# Exploring a minibinder for a Lentimicrobium DUF2225 protein

The target is a DUF2225 domain-containing protein from Lentimicrobium.

Target sequence: MIISNPMIVHCPKCGQKHQKMNLASGNTFGGIFWSDGSYIAPMLPDLPVFTRCAQCSQIFNSLKAESEEAAGFDEAQDLPEVEHLSREDIEEALDSGVFEDAGDEKLLRISLWQKMNRHPWKNEEPVPAPDDPGYHKNAEALIALLNGPDSESLIRKAELYRNLGKFDQCIATLQKISDSLVKTYKNQLEKACRSQKSGTICIS

Starting minibinder: GLSPEERLELFKQYLKFIVKDIKRKFKEYGPNDKAALKERLRMAADDMGVDVDEFFGPDDPFPFIDFDDFDDDD

Predicted complex (target, then binder):
């Protein structure tokens, strides 16, 4: 894990400075991973992309906002932090269309999907995916945004189909993946599909 | 390279972001305990070359962190 001085990120509406962690390099050692891409890894913090300004409450993409690297931790330490959005904040951003493009929308919908999922530990009983119309609406909209032939897009699409109980579509999507690097991930999702289990699982 | 004390100070400067991320995820991803959080923080310290057990003792390796945030606010 390699760290740098914090980034200073400016709210595009009011100019309020925020501090954000600047991770030059992370690693996944000691990590716990779930089928929806959620993870806990001590050397790979999950950095916020969309955030709410601490001063004016504007929701904005912190990666697109004006920013500079702080001279040191002392310069940034008293600034409000770039915070992860709550579920309600993400829903507000999606409803109001505050994002600029389909890539931004995809990031928001992935975050909402992950926040609504439950994440059992390896030794816990699996739980079904949420039976909530908002969960289903977001999952279907996210599937419509995942059109790439790459293994990452196909894995996410397959997991979303599985979470919706569309197990045949999950299998069909997984069969498009030839990338050997995701073989274990693919096999675990396929097993869950064939067992008709809709909820997120730990990936080992 | 850095001395053990210099690595500890660098780790402390970075630590607030690591702790915040792990605490948030433990609250979001289901029931966890303070021991699991401490174990993950030791892993991060070890990755940076910091032996917190040697500096502070194994019973309270992170005396500068409040672990009580896992109370009723989950």
């Amino acid at each position: 894990m390699i760290i740098s001085n914090p980034m200073i990120v400016h709210c595009p509406k009011c100019g309020q400075k925020h501090q954000k962690m600047n991770l030059a390099s992370g690693n996944t050692f000691g990590g716990i991973f779930w089928s929806d891409g959620s993870y806990i890894a001590p050397m790979l913090p999950d950095l916020p992309v969309f955030t709410r300004c601490a001063q004016c409450s504007q929701i904005f993409n912190s990666l697109k906002a004006e920013s500079e690297e702080a001279a040191g931790f002392d310069e940034a330490q008293d600034l409000p932090e770039v915070e992860h959005l709550s579920r309600e904040d993400i829903e507000e951003a999606l409803d109001s269309g505050v994002f600029e493009d389909a890539g931004d929308e995809k990031l928001l919908r992935i975050s909402l999907w992950q926040k609504m999922n439950r994440h059992p530990w390896k030794n816990e009983e699996p739980v079904p995916a949420p039976d909530d119309p908002g969960y289903h609406k977001n999952a279907e909209a996210l599937i419509a945004l995942l059109n790439g032939p790459d293994s990452e897009s196909l894995i996410r699409k397959a997991e979303l189909y599985r979470n919706l109980g569309k197990f045949d579509q999950c299998i069909a999507t997984l069969q498009k993946i030839s990338d050997s690097l995701v073989k274990t991930y693919k096999n675990q999702l396929e097993k869950a599909c064939r067992s008709q289990k809709s909820g997120t699982i730990c990936i080992s | 390279g850095l001395s053990p004390e210099e690595r500890l100070e660098l780790f402390k400067q970075y630590l607030k972001f690591i702790v915040k991320d792990i605490k948030r995820k433990f609250k979001e991803y289901g029931p966890n305990d303070k021991a699991a959080l401490k174990e993950r923080l030791r892993m991060a310290a070890d990755d940076m070359g910091v032996d917190v057990d040697e500096f502070f003792g194994p019973d309270d390796p992170f005396p500068f962190i409040d672990f009580d945030d896992f109370d009723d606010d989950d």

All structures and binding effects here are computational predictions, not experimental measurements.

## I18W/Y29N

The predicted verdict on I18W/Y29N is a roughly equivalent binder. In the binder's first helix, Ile18 rests against target Met1, while Trp18 only grazes target Ile40, Ala41 and Pro42. Binder Tyr29 meets target Trp34, Ser38, Ile40 and His119; Asn29 keeps only His119, adding a hydrogen bond between their backbones. The binder shifts, and new contacts elsewhere may offset the losses. The starting design remains the parent.

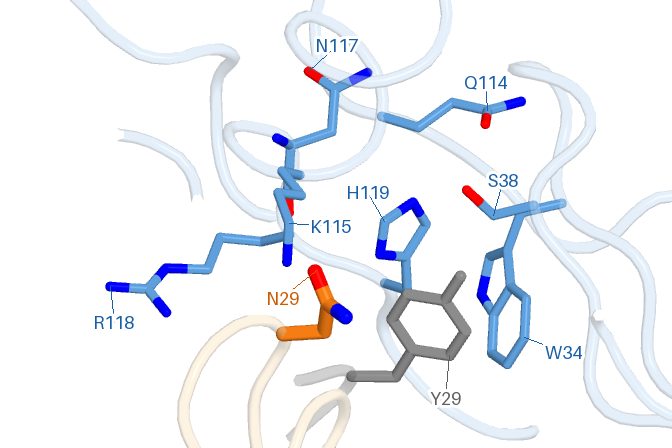
Y29N, with the old side chain gray, the new one orange, and target residues including Trp34, Ser38 and His119 blue. These views use one predicted model apiece and draw its polar contacts as dashes; only those that persist from model to model count as bonds in the text.

## D21I

With D21I, predicted binding appears essentially unaffected. Binder Asp21, in the first helix, touches target Pro45 and Asp46 and hydrogen-bonds to the latter's backbone. The isoleucine mutant cannot be placed reliably, so contacts offer no explanation. The parent stays.

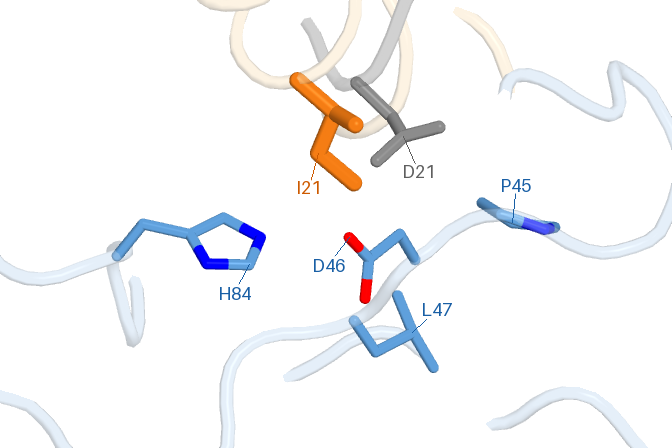
D21I near target Pro45, Asp46, Leu47 and His84.

## Y14F/R40M

The computed binding call for Y14F/R40M is a large gain. In the first helix, binder Phe14 keeps tyrosine's contacts with target Ile3 and Met21 and adds Met1 and Pro45. In the second, binder Arg40 meets only target Pro42, whereas Met40 also reaches Ile32 and Ile40.

Shedding a hydroxyl and a charge plausibly suits these nonpolar surfaces, though neither substitution can be credited alone. This mutant becomes the parent.

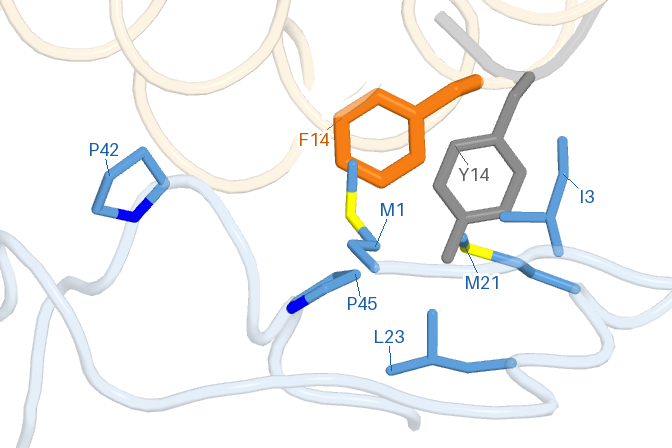
Y14F among target Met1, Ile3, Met21 and Pro45.

## K20H

For K20H, modelled association is disfavored relative to the parent. Binder Lys20, in the first helix, forms salt bridges with target Glu81 and Glu83. Histidine, shorter and mostly uncharged, only brushes Glu83, and the lost charge pairing probably explains the decline.

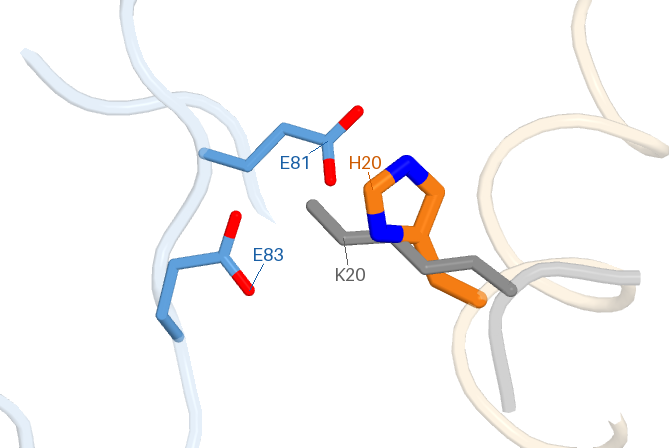
K20H beside target Glu81 and Glu83.

## K20R/D21S

For predicted binding, K20R/D21S is detrimental. Binder Arg20 preserves both salt bridges, and Ser21 keeps the hydrogen bond to the target's Asp46 backbone but loses the packing against that residue. Meanwhile, binder Phe14 trades target Met1, Met21 and Pro45 for Phe73. That rearrangement may be the cost, and either substitution could be responsible.

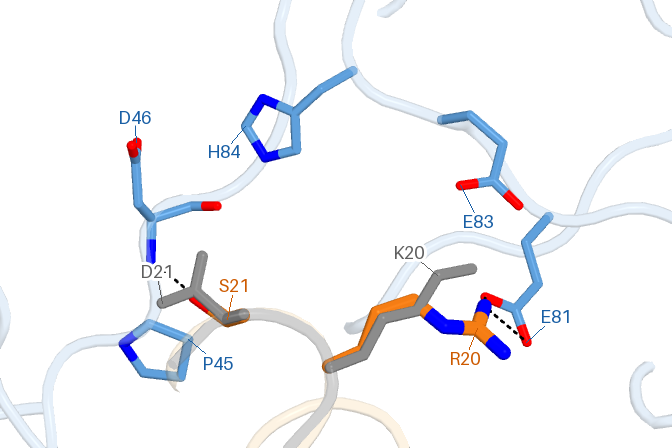
K20R/D21S with target Pro45, Asp46, Glu81 and Glu83.

## K16M

With K16M, the binder is expected to grip the target less well. Binder Lys16, in the first helix, only skims target Gln77, and methionine finds no lasting partner. Binder Phe14 also loses target Pro45, but these small changes leave the result largely unexplained.

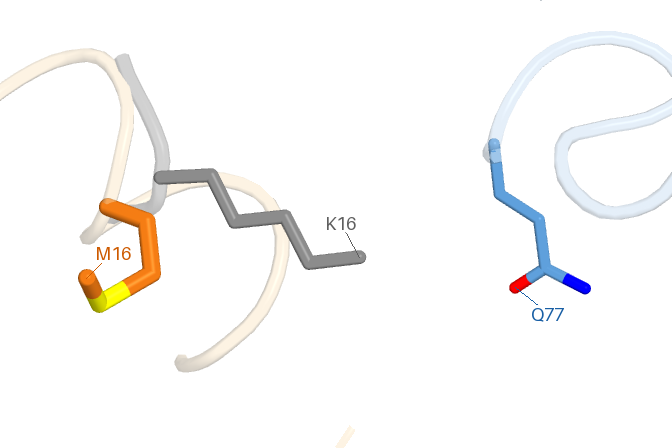
K16M near target Gln77.

## Y29L

The predicted verdict on Y29L is a severely impaired binder. Binder Tyr29 lies against target Trp34, Ser38, Ile40 and His119, while leucine holds none of them steadily. This end of the first helix seems to need an attachment: the earlier asparagine mutant, in its shifted pose, at least retains target His119.

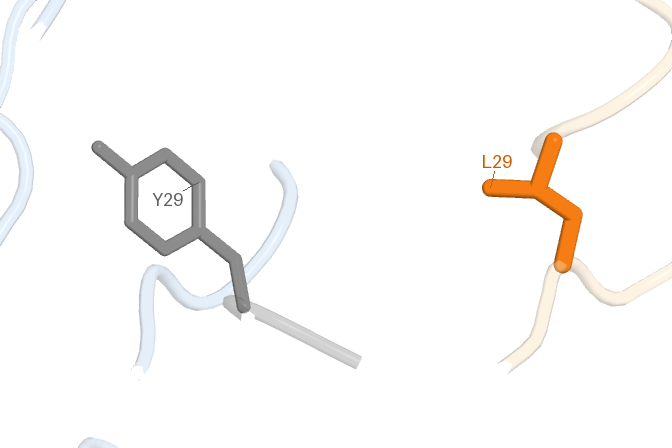
Y29L, with the old binder laid onto the new pose and no target residue close enough to draw.

## D33L

In the presence of D33L, computed binding appears diminished. Asp33, in a binder loop, hydrogen-bonds to target Trp121 and forms a salt bridge with target Lys122. Leucine still touches the tryptophan but can make neither polar interaction, which likely accounts for the loss.

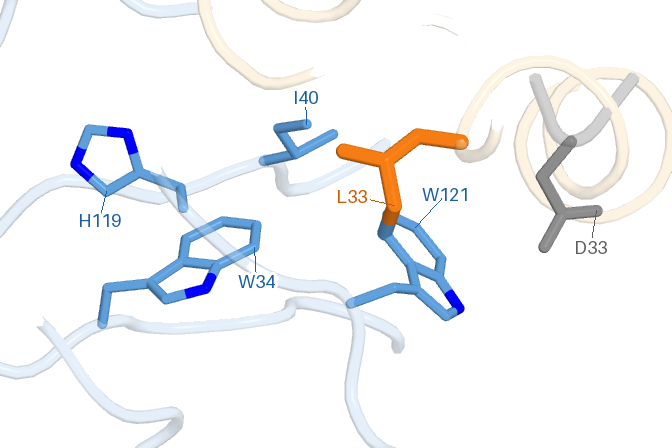
D33L near target Trp34, Ile40, His119 and Trp121, with the old binder laid onto the new pose.

## A36L

The modelled binding call for A36L is a gain. Ala36, in the binder's second helix, scarcely reaches target Trp121, whereas leucine settles against it. The longer nonpolar side chain probably covers more of the indole ring. A36L joins Y14F/R40M in the parent.

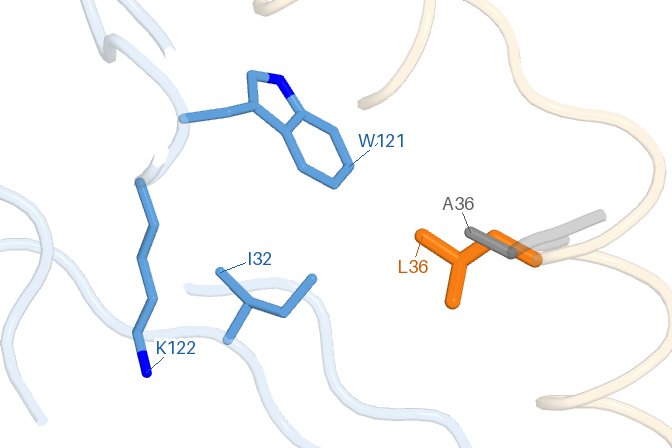
A36L beside target Ile32, Trp121 and Lys122.

## R24K

For R24K, predicted association is on par with the parent. Binder Arg24, in the first helix, leans on and hydrogen-bonds to target His84. Lysine loses both interactions and remains near the like-charged target Lys115, whose salt bridge to binder Glu28 also disappears. These contacts seem dispensable, but the substitution is not kept.

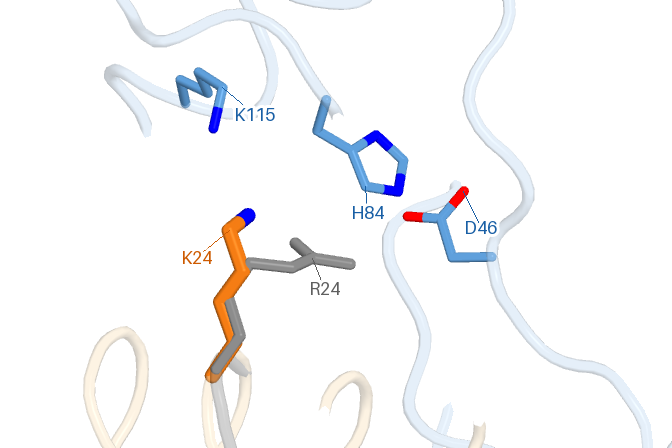
R24K near target Asp46, His84 and Lys115.

## I22M

I22M is computed to be detrimental to binding. Binder Ile22, in the first helix, sits against target Ile40, while methionine makes only glancing contact with target Ile40 and Pro42. A stiffer, branched side chain may fit this spot better.

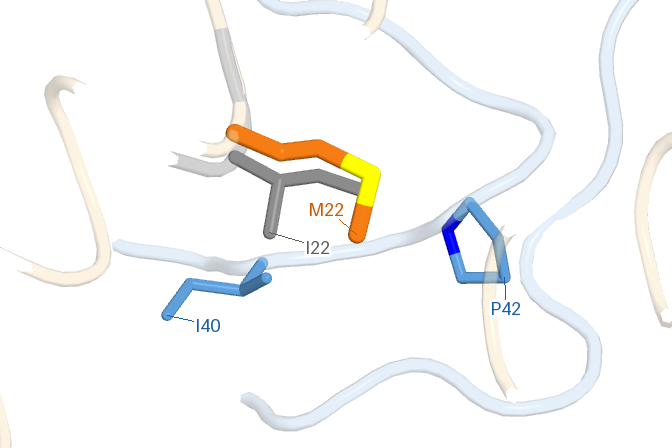
I22M beside target Ile40 and Pro42.

## A44D

With A44D, the predicted grip is about the same. Binder Ala44, in the second helix, hardly touches the target, while aspartate contacts target Met1 and Pro42. Placing a charge beside nonpolar residues, along with packing lost elsewhere, may cancel any benefit. The parent is unchanged.

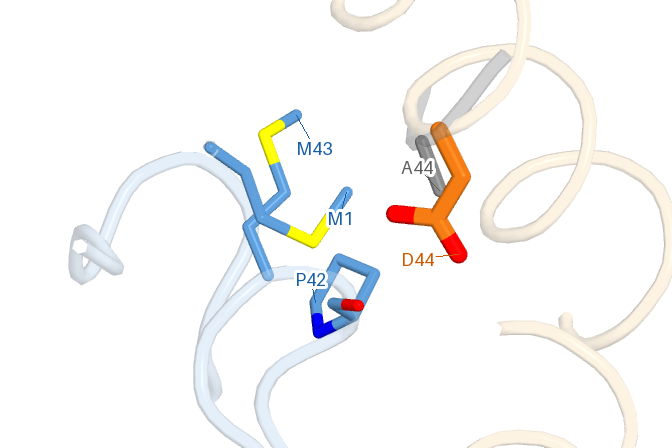
A44D near target Met1, Pro42 and Met43.

## F14I

The computed verdict on F14I is a roughly equivalent binder. Binder Phe14 contacts target Met1, Ile3, Met21 and Pro45; isoleucine keeps only Ile3, although binder Ile18 picks up target Met1. An aromatic ring therefore seems optional here. The parent retains Phe14.

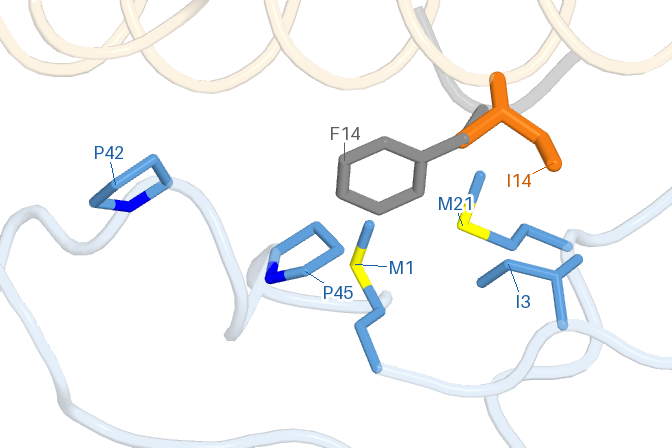
F14I among target Met1, Ile3, Met21 and Pro45.

## P31I

In the presence of P31I, predicted binding appears enhanced. Both proline and isoleucine at this binder loop position rest on target Trp121, but the mutant also shows the salt bridge from binder Asp33 to target Lys122, missing in the parent's model. Removing proline's backbone constraint may let the loop sit better. P31I is carried forward.

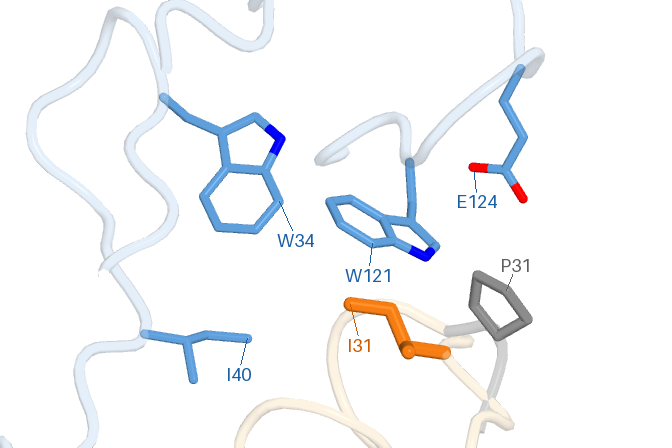
P31I with target Trp34, Ile40, Trp121 and Glu124.

## I18Y/M43Q

The computed binding call for I18Y/M43Q is a loss. Binder Tyr18 presses against target Pro42 and Pro45, where this parent's Ile18 makes only light contact with the target. In the second helix, binder Met43 touches target Gly30, Pro42 and Met43, but the polar glutamine keeps only Pro42. The loop's salt bridge also goes. These losses may outweigh the new packing, though neither substitution is isolated.

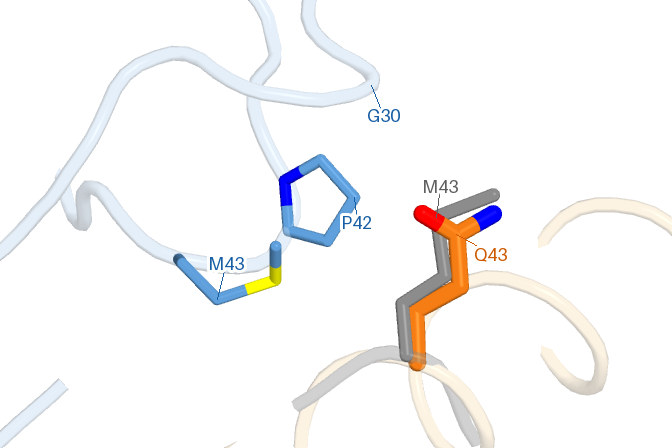
M43Q near target Gly30, Pro42 and Met43.

## F17Y

For F17Y, modelled association is favored over the parent. Binder Phe17, in the first helix, contacts target Met21, Pro45 and Leu47. Tyrosine keeps Met21 and gains a hydrogen bond to target Gln19. Having a polar partner for the hydroxyl plausibly more than repays the lost packing. This mutant becomes the parent.

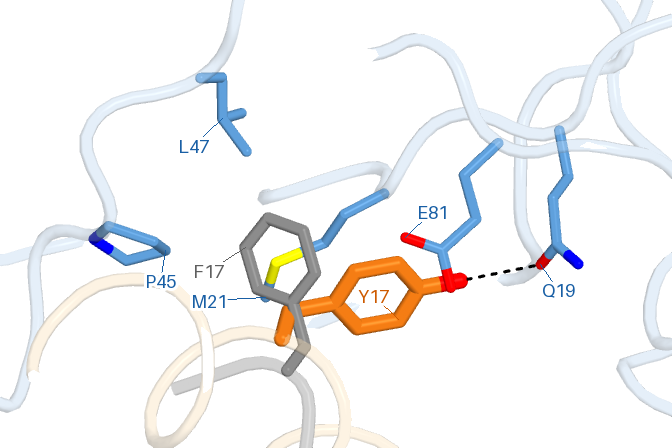
F17Y among target Gln19, Met21, Pro45 and Leu47.

## I18Y/M43Y

For predicted binding, I18Y/M43Y is detrimental. Binder Ile18 now lies against target Pro42 and Pro45; Tyr18 keeps both and hydrogen-bonds to the target's Ala41 backbone. Binder Tyr43 retains target Pro42 and swaps Gly30 for Phe29. However, binder Tyr17 loses its bond to target Gln19, perhaps because the added bulk repositions it. Either substitution could contribute.

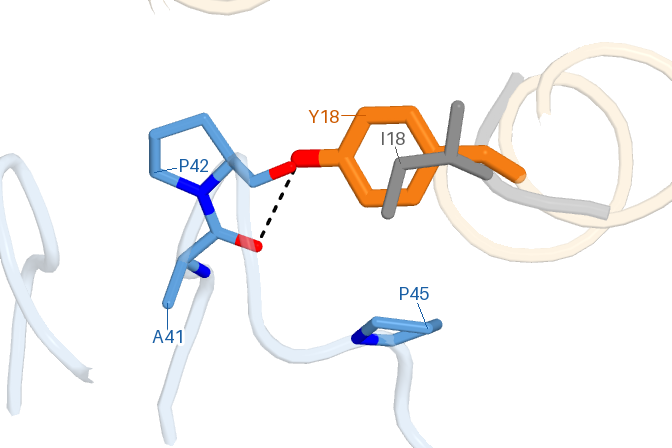
I18Y beside target Ala41, Pro42 and Pro45.

## L10V/D21Y

With L10V/D21Y, the expected grip is weaker. In the first helix, binder Val10 keeps leucine's contact with target Phe73 and adds Ile3. Binder Tyr21 hydrogen-bonds to the target backbone at Tyr39 instead of Asp46, while binder Lys25 loses its own bond to Tyr39. Binder Tyr17 again lets go of target Gln19. Disturbing these neighbors may be the cost, though the two substitutions cannot be separated.

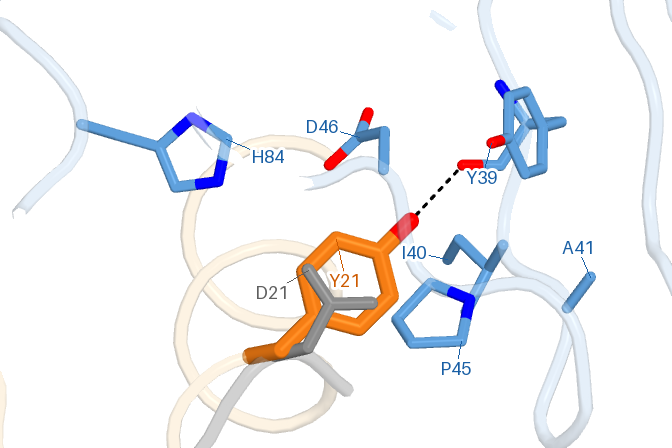
D21Y among target Tyr39, Ile40, Pro45 and Asp46.

## The final design: Y14F/F17Y/P31I/A36L/R40M

The best design carries these five substitutions. It is predicted to bind far better than the start, and its interface is modelled with confidence.

Final sequence: GLSPEERLELFKQFLKYIVKDIKRKFKEYGINDKALLKEMLRMAADDMGVDVDEFFGPDDPFPFIDFDDFDDDD

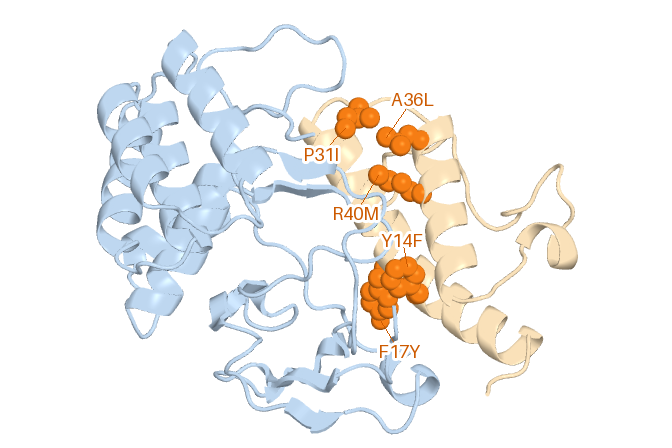
The final complex, with the target pale blue, the binder pale orange, and side chains that differ from the start as orange spheres.

## What this target wants

The predictions favor nonpolar side chains over the target's Met1, Ile3, Met21, Ile40, Pro42 and Pro45. The binder supplies phenylalanine or isoleucine at 14, isoleucine at 18 and 22, and methionine at 40 and 43. Around target Trp121, they favor binder Ile31 and Leu36, with binder Tyr29 against target Trp34 and His119.

Polar side chains are favored where they have specific partners: binder Tyr17 with target Gln19, binder Lys20 with target Glu81 and Glu83, and binder Asp33 with target Lys122. Binder positions 24 and 44 appear more tolerant.

On the binder, the predictions argue most strongly against leucine at 29, and also against histidine at 20, leucine at 33 and methionine at 16 or 22. Tyrosine at 18 or 21, seen only in double mutants, also warrants caution: a new contact can come with the loss of useful ones nearby.